Scientist: The target is a Mov34/MPN/PAD-1 family protein from Gammaproteobacteria, and the binder is a nanobody. How does the starting design sit?

Target sequence: MPSSSINRFKRLGPQLWELGDGGYLFIEDTVLELIGRYRQHAYSAPEAGGFLAGFYKGLDLHVVNLTVPQSRDRRSRFRFNRLDPKHVHQVTEWYEQSAGEINCLGEWHTHPESSPTPSGIDINGWQLFNKSRCGQRAIFIIAGTENTWTGELQVSL

Starting nanobody: QVQLQESGGGSVQPGGSLTLSCAASGYTSSIRVMGWFRQAPGKENEGVAAINLALDKTTYADSVKGRFTISRDNAKDTVYLRMNSLKPEDTAIYYCASSLVLIPRKGSFKYWGQGTQVTVSS

Predicted complex (target, then binder):
Amino acid sequence: MPSSSINRFKRLGPQLWELGDGGYLFIEDTVLELIGRYRQHAYSAPEAGGFLAGFYKGLDLHVVNLTVPQSRDRRSRFRFNRLDPKHVHQVTEWYEQSAGEINCLGEWHTHPESSPTPSGIDINGWQLFNKSRCGQRAIFIIAGTENTWTGELQVSL
Amino acid sequence: QVQLQESGGGSVQPGGSLTLSCAASGYTSSIRVMGWFRQAPGKENEGVAAINLALDKTTYADSVKGRFTISRDNAKDTVYLRMNSLKPEDTAIYYCASSLVLIPRKGSFKYWGQGTQVTVSS
């Protein structure tokens, strides 16, 4: 049975991470700003999340878009379930309108703690997400109240 | 695809006002940024104002700051450029443009209107 490990990316600057295979992850500051608006600073603030979208450029990833919480999503302080079909519809439209250049690159969500780490629920959800992607690389972002975790699942051979 | 239609151009005297409108149609839910650009005779196309529809955040060229205001309809399919205290150097063809991505740079704007003329002269 395959085992999965979490590979946390090393942050090199405000918008730049090292992927660990020679590639880089670059996230537009407007994407980071929009995620930041959902950080769970208030005691009762619910978790938020969505898809990440952008470009595969050789070994590099460039995040230029995201989806945000929608009315059919289920949200609580400790859980975000991306249930609204608008998330998939929006990523599909960006893909079609860009002649296939804008792709879904992964998922993001928030945690109420300052320095977030993936939960078991997160890891299980990411394993299912990766199975649906036909081998396309996916990255994941967790935004805490102060810090941001970025990374991916790696499957050992 | 997205189609953009400008309106509201015309001639005014210095110190006058005009409001430009840009109506978007088609796959408008995909639009992330809308902006106004202008091209004066013999000059390069330059950015005038932009609005990030996801952040409700506006930006302006220094030459128009304090005189021009970009805004949007609550329905999100129309943006406006209110131009006050117009000067002869504001004379140009004004273009509405839109981007599918959260990058407010000219190169990210893939959909453009046909332009509307604004002329400021005595």

Colleague: All structures and binding outcomes here are computed, and none is measured. Numbering runs sequentially along each chain, without an antibody scheme. CDR1 meets the target's helix at Glu93, Trp94 and Gln97, and CDR2 meets another helix, from Thr30 to Arg37. CDR3 lies along the target's strand at Val64 and Asn65, forming backbone hydrogen bonds.

Scientist: The first trial changes isoleucine 103 to leucine in CDR3. The isoleucine rests against the target's Glu28 and Val64.

Colleague: That is predicted to be harmless, with no real gain, so the starting design remains the reference, our best so far. Leucine still touches Glu28, though not Val64, and its similar size and greasiness probably make it a fair substitute.

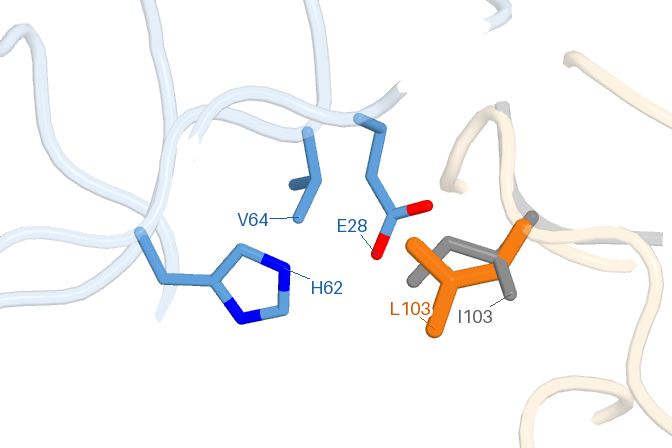
Isoleucine 103 to leucine near Glu28, His62 and Val64, with the old side chain gray, the new one orange and target residues blue. The close-ups each come from a single predicted structure, whose polar contacts are dashed; the description keeps to bonds found in a majority of the models.

Scientist: And isoleucine 103 to valine, at the same spot?

Colleague: This design is predicted to bind more tightly and becomes the reference. Valine keeps the Glu28 contact. Elsewhere, the binder's Ser29 gains a backbone hydrogen bond to the target's Gln90, and its Leu100 reaches the target's Ile102. A smaller side chain may let the nanobody settle better.

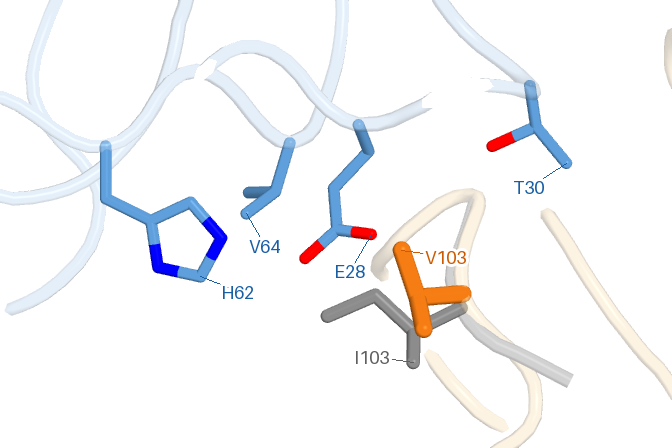
Isoleucine 103 to valine, with the target's Glu28, Thr30, His62 and Val64.

Scientist: Nearby, Val101 leans on the target's Val64 and Ile102. What about valine 101 to threonine?

Colleague: The replacement is predicted to be helpful and is carried forward. Threonine has valine's branched shape with a hydroxyl in place of one methyl. It holds Val64, loses Ile102 and makes no new hydrogen bond to the target, so the contacts don't explain the gain.

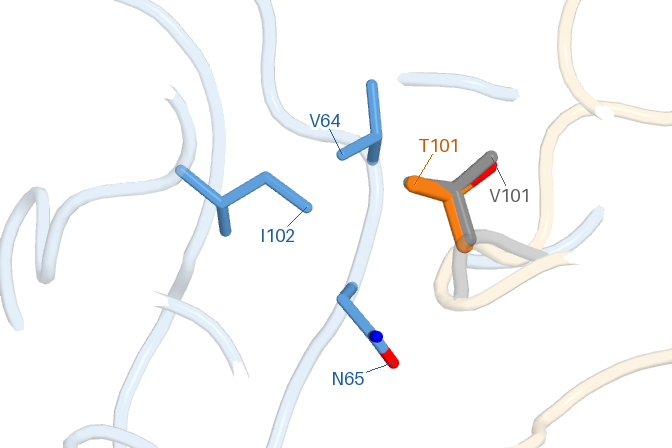
Valine 101 to threonine, with the target's Val64, Asn65 and Ile102.

Scientist: Now leucine 55 to arginine with leucine 102 to lysine. In CDR2, Leu55 nestles among the target's Thr30, Glu33, Leu34 and Arg37, bonding to Arg37 through its backbone. Leu102 covers the target's Thr30 and Val31, with backbone bonds to Thr30 and Val64.

Colleague: The pair is predicted to bind far more weakly, and no reliable binding arrangement emerges. Burying charges where leucines fitted is probably costly, though neither replacement can be blamed alone.

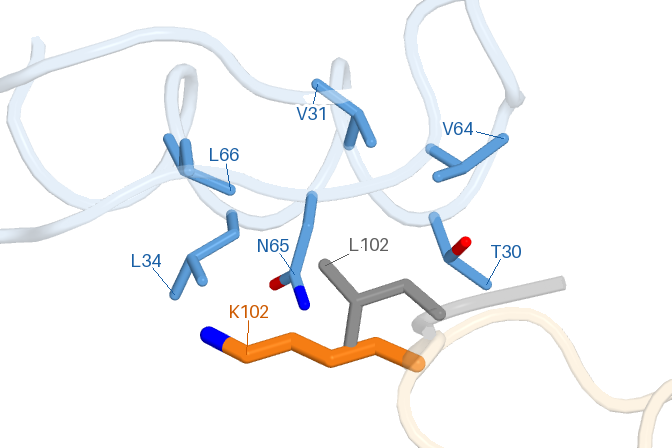
Leucine 102 to lysine, laid onto the earlier design's pose, with the target's Thr30, Val31, Leu34, Val64, Asn65 and Leu66.

Scientist: In the reference, CDR3's Arg105 forms a salt bridge with the target's Glu28. How does arginine 105 to glutamate fare?

Colleague: It is predicted to be very harmful, leaving the nanobody's placement uncertain. Reversing the charge likely turns attraction to Glu28 into repulsion.

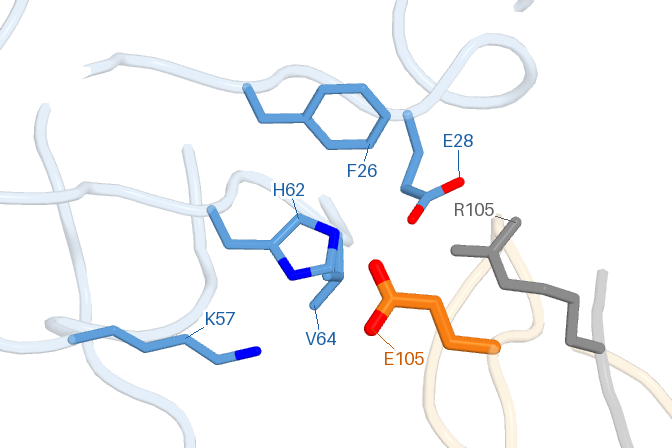
Arginine 105 to glutamate, laid onto the earlier design's pose, with the target's Phe26, Glu28, Lys57, His62 and Val64.

Scientist: Take arginine 32 to serine in CDR1. The arginine lies against the target's Asn65 and Trp94, hydrogen bonding to Asn65 and the Leu66 backbone.

Colleague: The variant is predicted to bind more weakly. Serine retains only the Asn65 bond, and the binder's Ser30 loses its bond to the target's Glu93. Serine seems too short to span the strand and helix as arginine does.

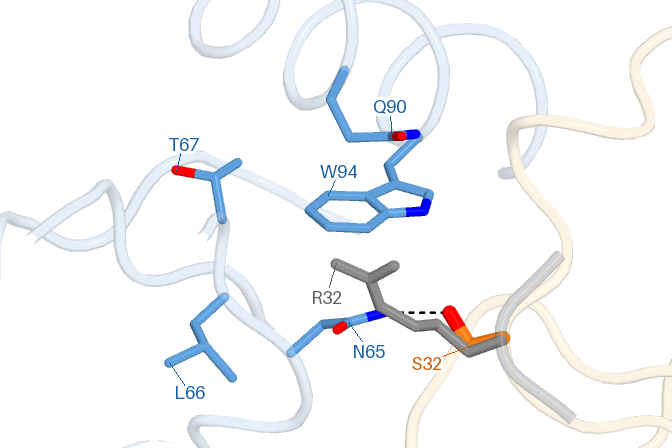
Arginine 32 to serine, with the target's Asn65, Leu66, Thr67, Gln90 and Trp94.

Scientist: What of leucine 100 to histidine? The leucine contacts the target's Gln97 and Ile102, while its backbone bonds to Asn65.

Colleague: This is predicted to bind much more weakly, with no dependable pose. A flat, polar ring may be a poor match for a niche that suits a greasy side chain.

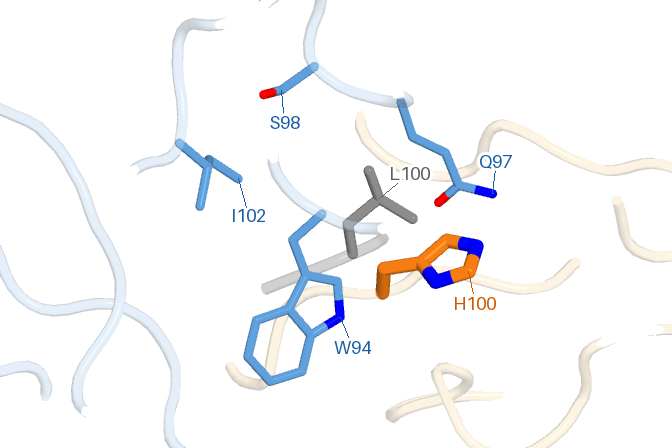
Leucine 100 to histidine, with the target's Trp94, Gln97, Ser98 and Ile102.

Scientist: CDR2's Ala54 only grazes the target's Leu34. What happens with alanine 54 to arginine?

Colleague: That is predicted to be severely harmful, and the complex has no trustworthy arrangement. A light contact need not mean spare room: a long, charged side chain may crowd the hydrophobic Leu34.

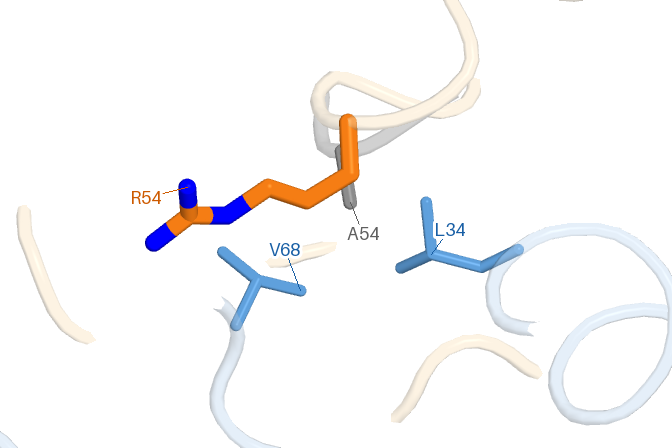
Alanine 54 to arginine, with the target's Leu34 and Val68.

Scientist: Next come serine 30 to glycine and leucine 55 to isoleucine. Ser30 bonds to the target's Glu93 and, through its backbone, Trp94. Leu55 sits on the helix from Thr30 to Arg37.

Colleague: Together they are predicted to bind far more weakly. Glycine keeps just the Trp94 bond. Isoleucine touches Leu34 and Arg37 but gives up Thr30, Glu33 and the backbone bond, and the binder's Leu100 slips off the target's Ile102. Either replacement could contribute.

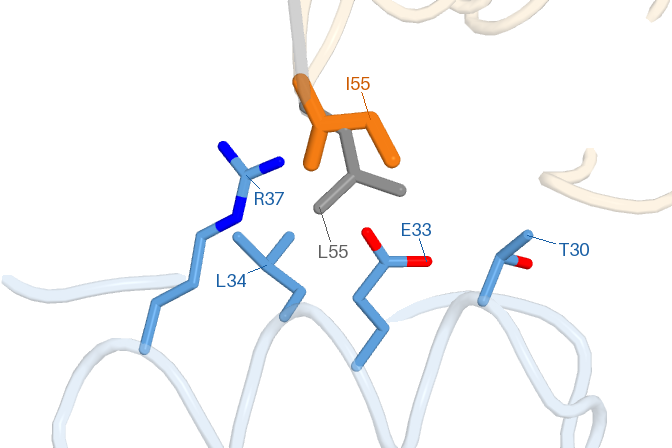
Leucine 55 to isoleucine, with the target's Thr30, Glu33, Leu34 and Arg37.

Scientist: And leucine 55 to phenylalanine alone, against that same helix?

Colleague: It is predicted to be strongly harmful. The ring meets the target's Glu33 and Leu34, but Thr30 and Arg37 are lost, backbone bond included. Shape apparently matters here as well as greasiness.

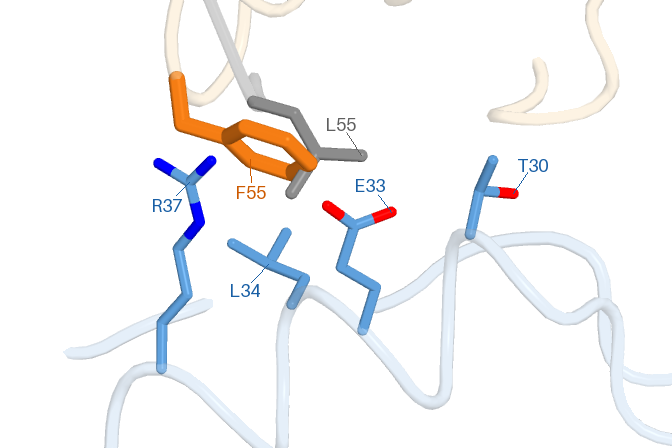
Leucine 55 to phenylalanine, with the target's Thr30, Glu33, Leu34 and Arg37.

Scientist: Consider arginine 32 to proline with arginine 105 to leucine. The first arginine engages the target's Asn65, Leu66 and Trp94, and the second pairs with Glu28.

Colleague: This design is predicted to bind much more weakly. Proline scarcely reaches Asn65, and leucine rests on the target's His62 without a salt bridge. Neighboring CDR3 contacts also shift. Both losses plausibly matter, as earlier replacements at each position suggest.

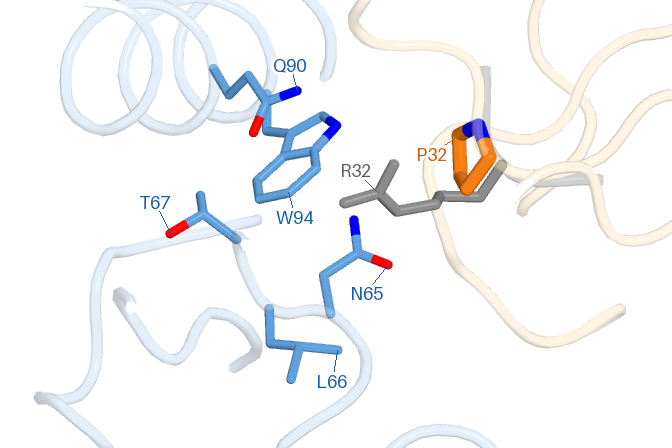
Arginine 32 to proline, with the target's Asn65, Leu66, Thr67, Gln90 and Trp94.

Scientist: How about serine 29 to asparagine with valine 103 to tyrosine? In the reference, Ser29 bonds to the target's Glu93, and Val103 touches Glu28 and Val64.

Colleague: The combination is predicted to be very harmful. Asparagine has a backbone bond to the target's Gln90 but none to Glu93. Tyrosine keeps only Glu28, and the binder's Arg105 loses its salt bridge. The ring may disturb that pairing, but the two effects can't be separated.

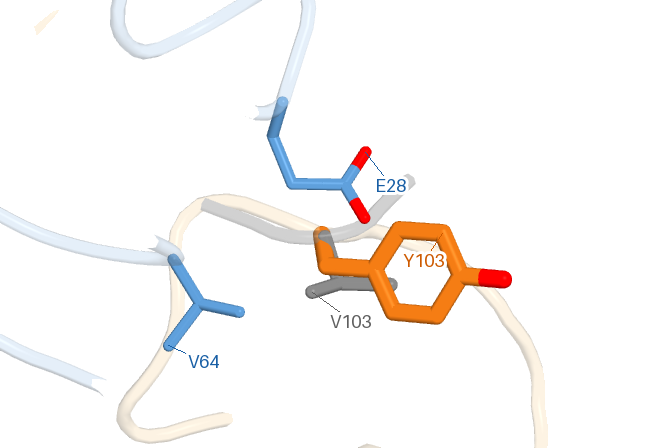
Valine 103 to tyrosine, with the target's Glu28 and Val64.

Scientist: Then leucine 100 to asparagine with threonine 101 to isoleucine? Leu100 lies against the target's Gln97 and Ile102, and Thr101 against Val64.

Colleague: They are predicted to bind far more weakly. Isoleucine maintains the Val64 contact, while asparagine keeps only the backbone bond to the target's Asn65. The binder's Tyr111 also loses its bond to the Gln97 backbone. Lost packing at position 100 would fit the histidine result, though isoleucine may share responsibility.

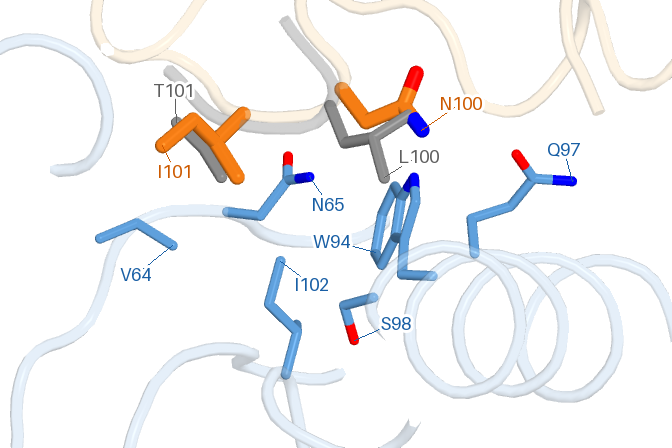
Leucine 100 to asparagine and threonine 101 to isoleucine, with the target's Val64, Asn65, Trp94, Gln97, Ser98 and Ile102.

Scientist: Now tyrosine 27 to glycine with glycine 107 to glutamate. CDR1's Tyr27 leans on the target's Gln97, and CDR3's Gly107 has no lasting target contact.

Colleague: This pair is predicted to bind more tightly and becomes the reference. Glycine hardly brushes Gln97, and glutamate finds no stable partner on the target. The contacts don't account for the improvement, and neither replacement can take sole credit.

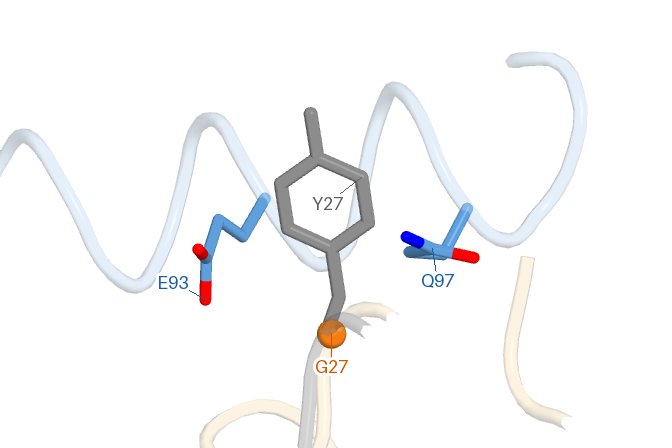
Tyrosine 27 to glycine, with the target's Glu93 and Gln97.

Scientist: On that reference, what does leucine 55 to isoleucine do alone? Leucine still touches the target's Thr30, Glu33, Leu34 and Arg37.

Colleague: It is predicted to be harmful. Isoleucine loses Glu33 and the backbone bond to Arg37, while the binder's Arg32 and Leu102 stop packing against the target's Asn65. Branching nearer the backbone may shift how the nanobody sits.

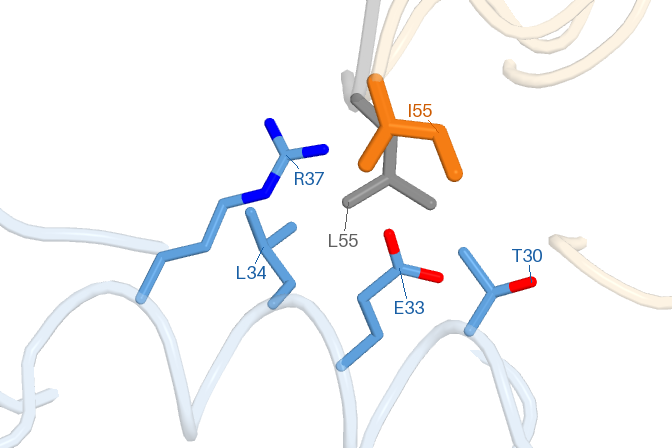
Leucine 55 to isoleucine, with the target's Thr30, Glu33, Leu34 and Arg37.

Scientist: And serine 29 to threonine with leucine 55 to tyrosine? Ser29 bonds to the target's Gln90 and Glu93, and Leu55 has its usual helix contacts.

Colleague: The design is predicted to bind more weakly. Threonine preserves both bonds. Tyrosine adds hydrogen bonds to the target's Glu33 and Thr30 backbone, but loses the Arg37 bond and the packing on Thr30. Extra hydrogen bonds may not make up for leucine's fit, although threonine could also contribute.

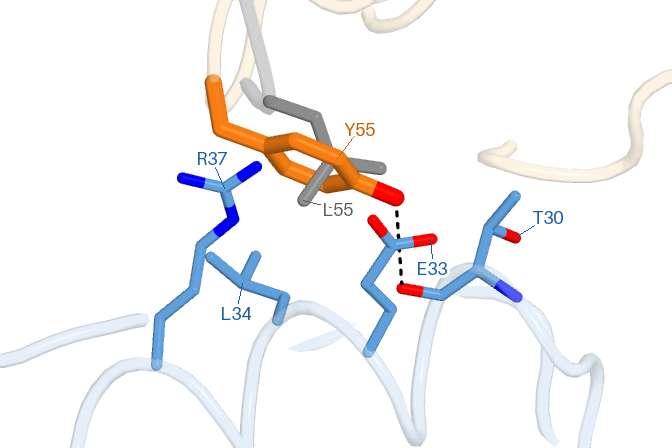
Leucine 55 to tyrosine, with the target's Thr30, Glu33, Leu34 and Arg37.

Scientist: Which design is best overall?

Colleague: The one combining tyrosine 27 to glycine, valine 101 to threonine, isoleucine 103 to valine and glycine 107 to glutamate. It is predicted to bind far more tightly than the start, with a confidently modelled interface.

Final nanobody: QVQLQESGGGSVQPGGSLTLSCAASGGTSSIRVMGWFRQAPGKENEGVAAINLALDKTTYADSVKGRFTISRDNAKDTVYLRMNSLKPEDTAIYYCASSLTLVPRKESFKYWGQGTQVTVSS

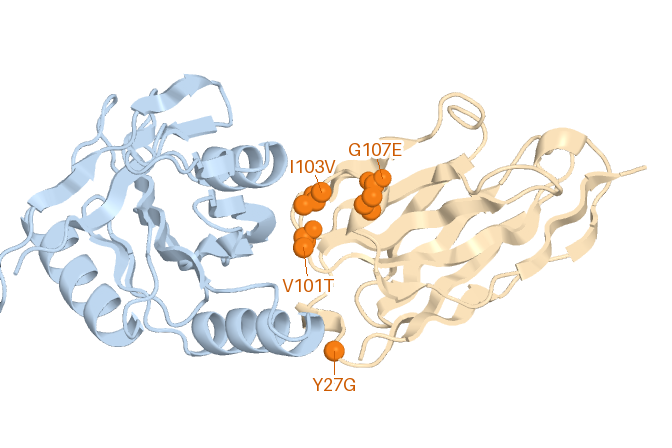
The whole final complex, with the target pale blue, the binder pale orange and side chains that differ from the start as orange spheres.

Scientist: So what does this target want from a binder?

Colleague: The predictions favor leucines at binder positions 55, 100 and 102: the first on the target's helix around Leu34, the second against its Gln97, Ser98 and Ile102, and the third over Val31, with a backbone bond to Val64. They favor arginine at 32, reaching the target's Asn65, Leu66 and Trp94, and at 105, pairing with Glu28. Compact, branched threonine at 101 and valine at 103 suit the surface around Val64. Binder serines 29 and 30, Lys57 and Tyr111 supply further polar contacts, though their individual worth is untested.

The predictions argue against charged or polar substitutes for those leucines, rings or isoleucine at 55, a large charged residue at 54, shortening Arg32, and a negative charge at 105 facing the target's Glu28.